# Side-chain swaps in a nanobody against Q9YBD5

The starting design is a nanobody with this sequence: EVQLVESGGGVVQPGGSLRLSCAASGFIFSEYAMSWVRQAPGKGPEWVSSIYSSGGRTLYADSVKGRFTISRDNSKNTLYLQMNSLRPEDTALYYCAKDFYKWEHFSRSSQGTLVTVSS

Its target is the protein with UniProt accession Q9YBD5: MEGEGLLVRKIRSGVVIDHIPPGRAFTMLKALGLLPPRGYRWRIAVVINAESSKLGRKDILKIEGYKPRQRDLEVLGIIAPGATFNVIEDYKVVEKVKLKLPEESQGVLRCPNPTCITRKEREKAVSKMVLVSQDPPAYRCVYCGTTVMGDEIHDLISP

Computed backbone of the complex, before any changes:
């Protein structure tokens, strides 16, 4: 399956995220801050439910011109551990990273407990969530002990 | 472009019920948790309730637990708050908000819907 069927044109520069479990491409765009209206600044291609030799089915995300930030690997690793993050320059992959669940999240995953000290603006405490299970994914707040798991974790990603 | 339009407020007697609605547009509603926040005259905003994007889990302030029920219909891009056993201290302007409660999200967006509980 070389060339991936080229459902979408190759990009000159930016990011291509491949091997995304089906149904998570828009969640990734949300987590990157690229859903409408902000997303209209970039040329974005979203492929949903493509064939995948690794997964059976996958989503693919291509974001032309996007310059990846350090936190992007953490954010996207939370959403789609095992997916492939490609940095593209001059139509070539210049960096390739396999996404994984971070062992810790500081300031990226917010605690959902409304009484947690990290939810109080006057306290200035930065959220810290630690990984307690890979499958299903689960994180625990170090301050109040609240645990979240599965797809609900995706709602906790700070913009 | 993001629009949140609240409705369903009104004047009720203590012990009465109201159902608030929040119609959402300009974003992919099913990808976001949603919250209700209220602001009584002369007071700061008070978080009331939140619901995860899937509708699978809900959170409530202690002051409203057992009386209020948050829900959502992702096919209609609509958030709801069923308010039962209303008390005078529930009198406030009610807003919906995209995401879990954050102070800065409420300082500009919508008009809200007024709930007055008068004895």

None of these binders has been made or assayed, so all structures and outcomes are predictions. Residues are numbered sequentially along each chain, without an antibody numbering scheme.

The binder's first binding loop, CDR1, meets target Phe26, Thr27, Lys30 and Leu35. In CDR2, Tyr52, Ser53 and Arg57 engage the acidic target pair Glu152 and Asp155. CDR3 reaches target Arg110, Arg119, Asp155 and Leu156, while framework Trp47 rests against target Pro114. Each step alters the baseline, the best binder so far.

## Step 1

Problem: In CDR3, Phe100 lies against target Asp155 and Leu156, while Lys102 has no lasting contact. Does swapping phenylalanine 100 to arginine and lysine 102 to aspartate reduce binding?

Solution: Yes, predicted binding falls sharply, and both swaps are dropped. The binder can no longer be placed reliably. Losing the aromatic ring is a plausible cause, but neither swap is tried alone.

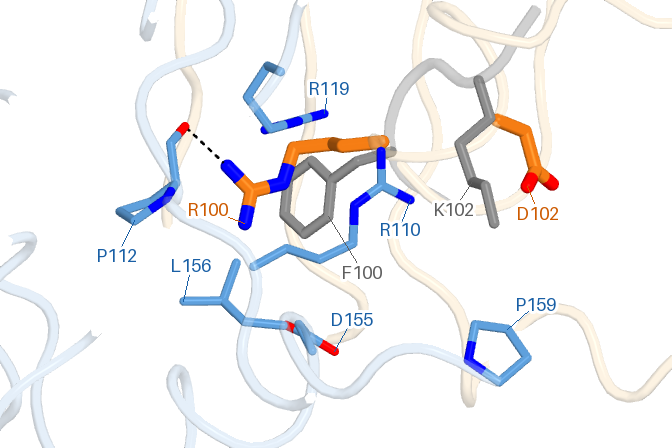
Phenylalanine 100 to arginine and lysine 102 to aspartate (old side chains gray, new orange), with target residues including Arg110, Arg119, Asp155 and Leu156 in blue. Only one of the repeated predictions is pictured each time, with dashes for its possible hydrogen bonds; the text follows the consensus of the predictions, so the two can differ.

## Step 2

Problem: Gly26, in CDR1, does not engage the target. Classify glycine 26 to glutamate as affinity-enhancing, affinity-reducing or neutral.

Solution: Neutral, by prediction, so the baseline stands. Contacts shift elsewhere, but the glutamate finds no partner, which probably explains its small effect.

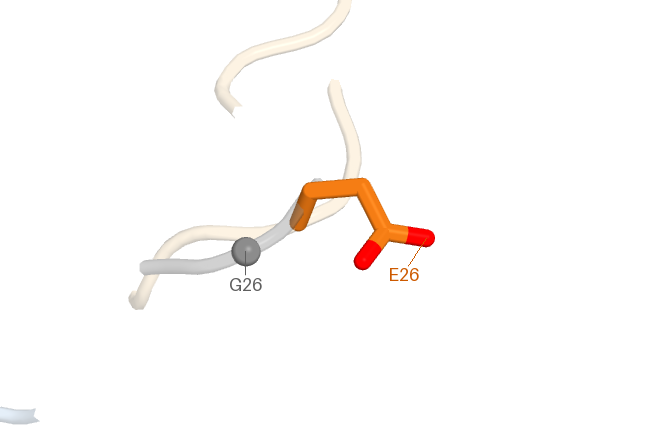
Glycine 26 to glutamate, with no target residue close enough to draw.

## Step 3

Problem: Ile28 in CDR1 touches target Leu35, while CDR3's His105 and Phe106 have no stable contacts. You need a binder at least as good as the baseline. Does swapping isoleucine 28 to tryptophan, histidine 105 to lysine and phenylalanine 106 to histidine clear that bar?

Solution: Yes, it is predicted to surpass it, and all three swaps are kept. Only Trp28 meets the target, spanning its Phe26, Leu35 and Pro36. A broad ring likely suits this nonpolar patch, though the other swaps may contribute.

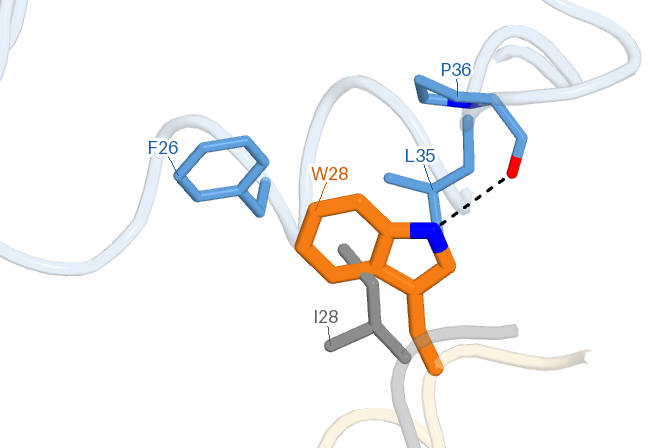
Isoleucine 28 to tryptophan, with target Phe26, Leu35 and Pro36.

## Step 4

Problem: Binder Lys102 and Ser107 both lack a regular target partner. Is swapping lysine 102 to serine and serine 107 to aspartate likely to hurt the interaction?

Solution: No, it is expected to help, and this becomes the baseline. Neither new residue engages the target, but binder Glu104 gains salt bridges to target Arg110 and Arg119, and binder Tyr101 settles against target Leu156. A more negative CDR3 may suit those arginines.

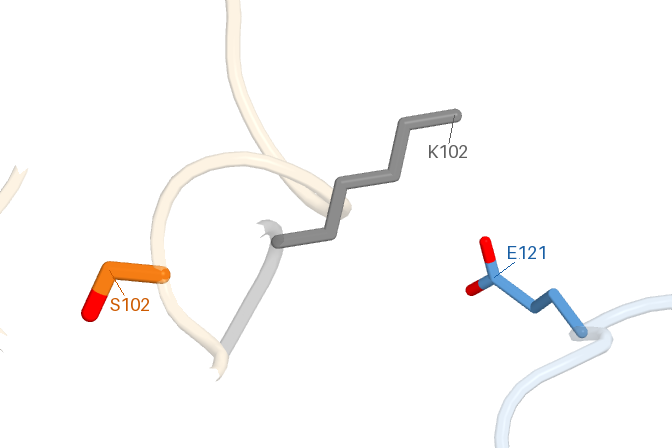
Lysine 102 to serine, with target Glu121.

## Step 5

Problem: His106 in CDR3 makes no lasting target contact. What is your verdict on histidine 106 to threonine: a help, a hindrance or neither?

Solution: Neither, as modelled, and histidine stays. Threonine also finds no partner, which may be why little changes.

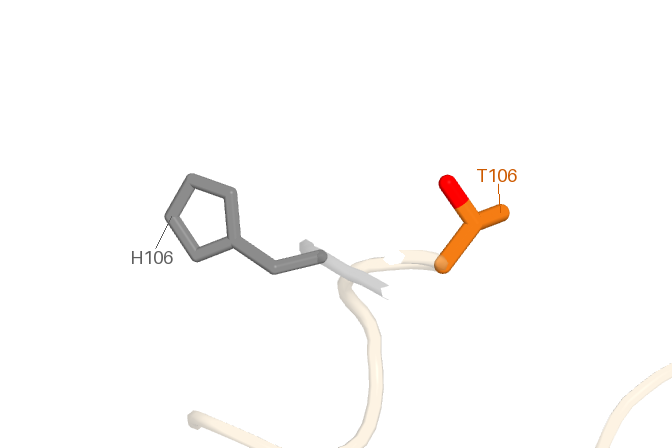
Histidine 106 to threonine, with no target residue in drawing range.

## Step 6

Problem: Binder Phe27, His106 and Asp107 all lack stable target contacts. Does swapping phenylalanine 27 to serine, histidine 106 to phenylalanine and aspartate 107 to serine reduce binding?

Solution: Yes, computed binding weakens, and the baseline stands. The replacements have no partners either, so contacts do not explain the loss. Phe27 may support CDR1 from within, or Asp107's charge may matter.

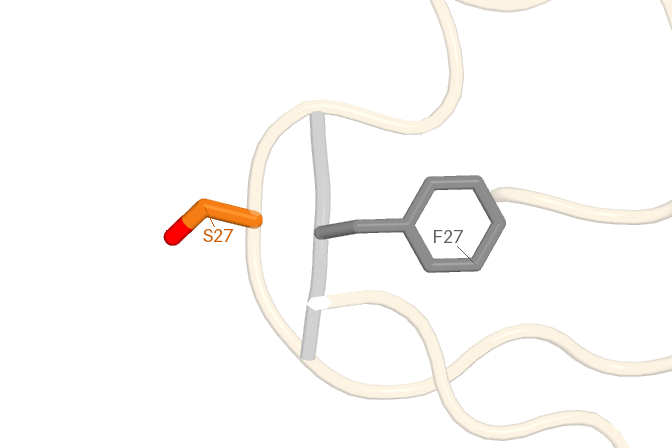
Phenylalanine 27 to serine, with the old binder overlaid on the new pose and no target residue nearby.

## Step 7

Problem: Lys98, at the base of CDR3, does not hold the target directly. Classify lysine 98 to alanine as affinity-enhancing, affinity-reducing or neutral.

Solution: Affinity-reducing, by prediction, so lysine stays. Alanine makes no contact itself. Target Arg110 trades its salt bridge with binder Glu104 for one with Asp99, while binder Phe100 and Tyr101 lose packing against target Asp155 and Leu156, respectively. The lysine probably helps shape the loop.

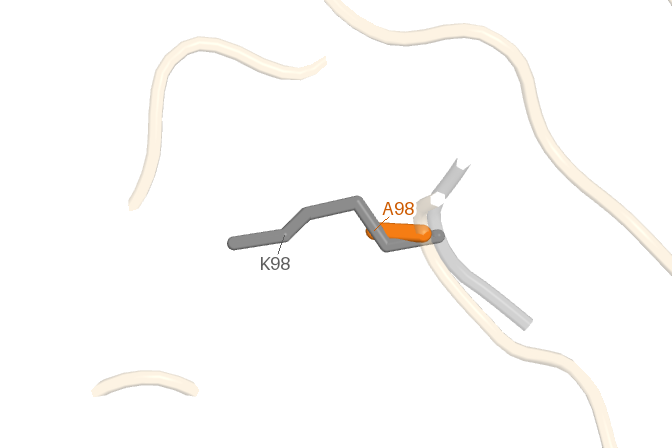
Lysine 98 to alanine, with no target residue close enough to show.

## Step 8

Problem: Ser30 in CDR1 has no regular target partner. You need to match or beat the baseline. Does serine 30 to tyrosine clear that bar?

Solution: Yes, it roughly matches it in predicted binding, but is not adopted. The ring only grazes target Phe26, apparently too lightly to matter.

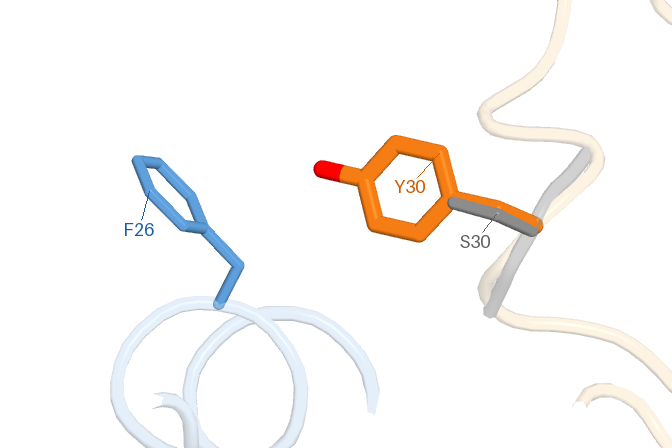
Serine 30 to tyrosine, with target Phe26.

## Step 9

Problem: Leu59, just past CDR2, brushes target Pro112, while binder Lys105 has no stable contact. Is swapping leucine 59 to methionine and lysine 105 to arginine likely to hurt?

Solution: No, it is predicted to help, and both swaps carry forward. Met59 nestles against target Pro112, although binder Phe100 loses its contact with target Leu156 and Arg105 finds no partner. Flexible, unbranched methionine may fit the proline ring better, but this step cannot separate the swaps.

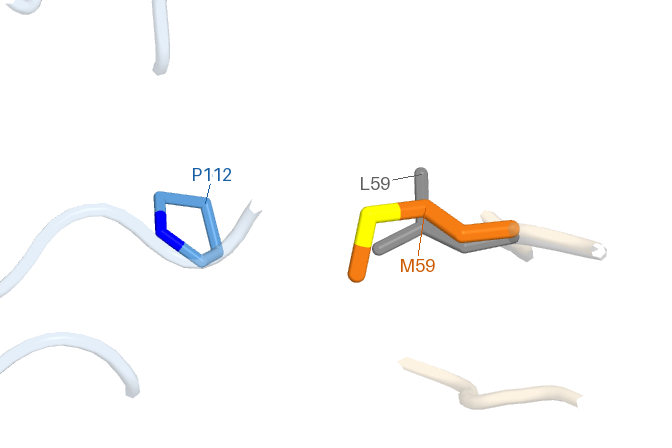
Leucine 59 to methionine, with target Pro112.

## Step 10

Problem: Neither Gly55 in CDR2 nor Arg105 in CDR3 engages the target. Is swapping glycine 55 to serine and arginine 105 to lysine a help, a hindrance or neither?

Solution: Neither, as computed, so the baseline stands. Ser55 touches and hydrogen-bonds to target Glu152, while Lys105 stays free. The new bond may merely replace one to water.

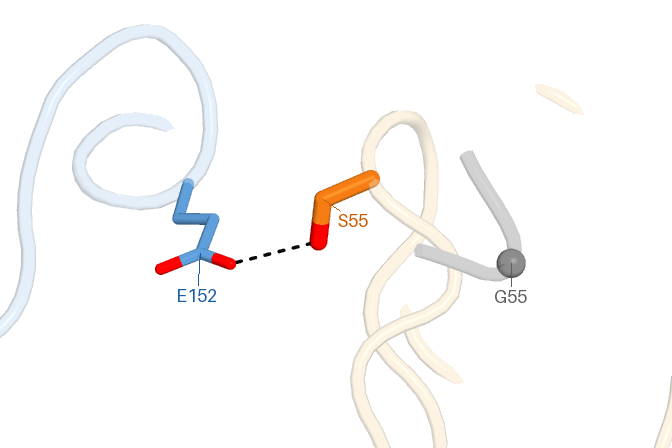
Glycine 55 to serine, with target Glu152 and the old binder overlaid on the new pose.

## Step 11

Problem: Binder Ser54 grazes target Glu152, while binder Gly55 and Arg105 lack partners. Does swapping serine 54 to threonine, glycine 55 to serine and arginine 105 to lysine reduce binding?

Solution: No, predicted binding holds, though nothing is adopted. Thr54 skims target Asp155, Ser55 again bonds to target Glu152, and binder Glu31 loses packing against target Thr27. These small changes seem to bring no net benefit.

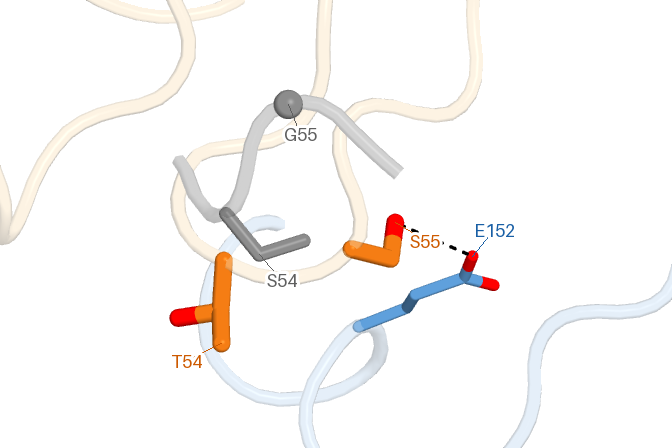
Serine 54 to threonine and glycine 55 to serine, with target Glu152 and the old binder overlaid on the new pose.

## Step 12

Problem: Binder Met59 rests against target Pro112. Classify methionine 59 to isoleucine as affinity-enhancing, affinity-reducing or neutral.

Solution: Affinity-reducing, as modelled, so methionine stays. Isoleucine hardly reaches the proline. Binder Tyr101 loses its hydrogen bond and packing with target Leu156, although binder Glu31 and Phe100 regain contacts. A shorter, branched side chain probably fits less well.

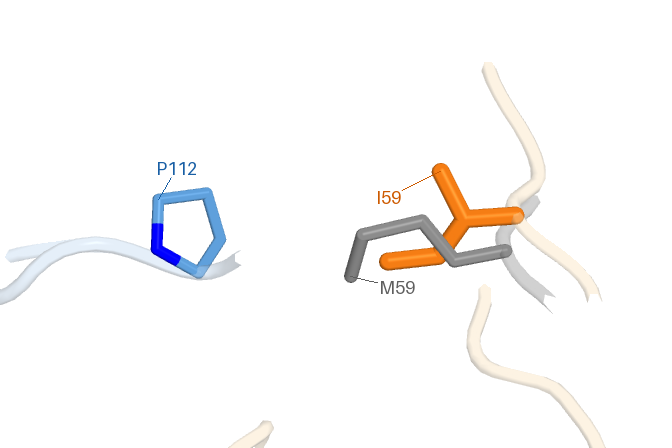
Methionine 59 to isoleucine, with target Pro112.

## Step 13

Problem: Of binder Gly26, Met59 and Arg105, only Met59 holds the target, at Pro112. You need to at least equal the baseline. Does swapping glycine 26 to glutamate, methionine 59 to leucine and arginine 105 to lysine clear that bar?

Solution: No, its predicted binding falls short, and it is set aside. Glu26 brushes target Pro37, Leu59 still lies against target Pro112, and binder Arg57 loses a hydrogen bond to the backbone of target Thr147. Because the other two swaps appear in earlier neutral variants, suspicion falls on leucine, perhaps for its branched shape.

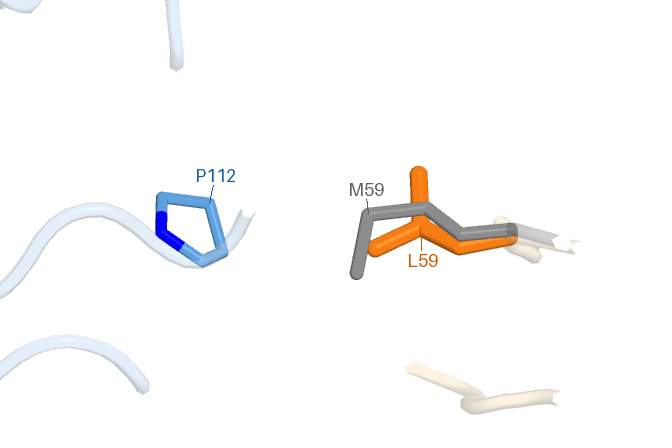
Methionine 59 to leucine, with target Pro112.

## Step 14

Problem: Tyr101 in CDR3 sits against target Arg110, Arg119 and Leu156, hydrogen-bonding to the backbones of Arg110 and Leu156. What is your verdict on tyrosine 101 to phenylalanine: a help, a hindrance or neither?

Solution: Neither, by prediction, and tyrosine stays. Phenylalanine loses the hydrogen bonds but keeps the packing, and binder Phe100 regains target Leu156. The ring seems to matter more than the hydroxyl.

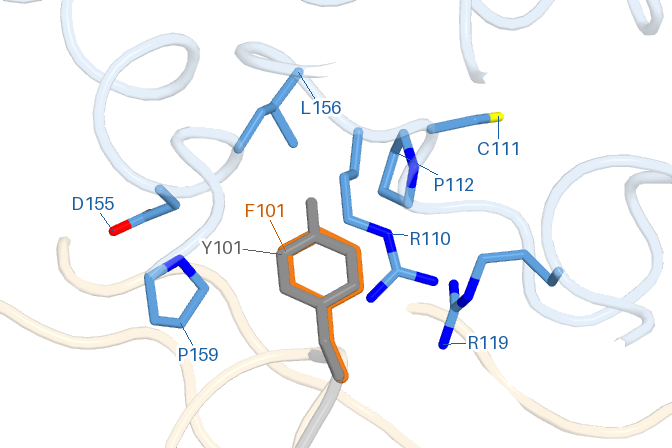
Tyrosine 101 to phenylalanine, with target residues including Arg110, Arg119 and Leu156.

## What the target wants

The best design comes from step 9 and is predicted to bind far better than the start. It carries Trp28, Met59, Ser102, Arg105, His106 and Asp107.

Its sequence is: EVQLVESGGGVVQPGGSLRLSCAASGFWFSEYAMSWVRQAPGKGPEWVSSIYSSGGRTMYADSVKGRFTISRDNSKNTLYLQMNSLRPEDTALYYCAKDFYSWERHDRSSQGTLVTVSS

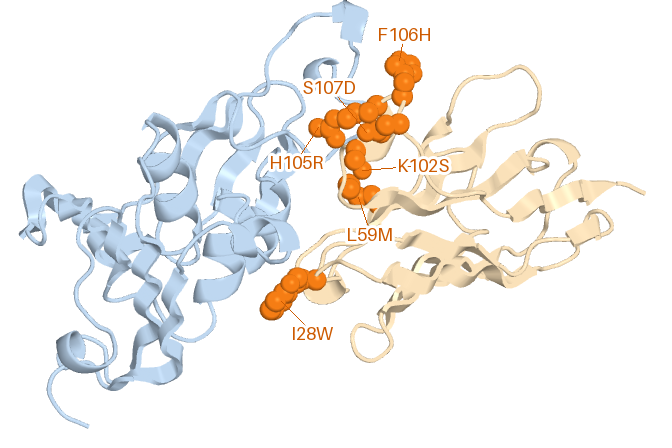
The final complex, with the target pale blue, the binder pale orange and side chains that differ from the start as orange spheres.

The predictions favor a binder with a large aromatic at 28 for target Phe26 and Leu35, and methionine at 59 for target Pro112. In CDR3 they favor rings at 100 and 101, with Ser102 and Asp107 accompanying a Glu104 that pairs with target Arg110 and Arg119. Every gain comes from combined swaps, so individual credit is uncertain. Binder Tyr52, Ser53 and Arg57 supply a ring, a hydroxyl and a positive charge to target Glu152 and Asp155, though no step varies them.

The predictions disfavor branched residues at binder position 59, alanine at 98, serine at 27 combined with reverting 106 and 107, and above all arginine at 100 with aspartate at 102. Extra contacts from binder positions 30, 54 and 55 bring no computed gain.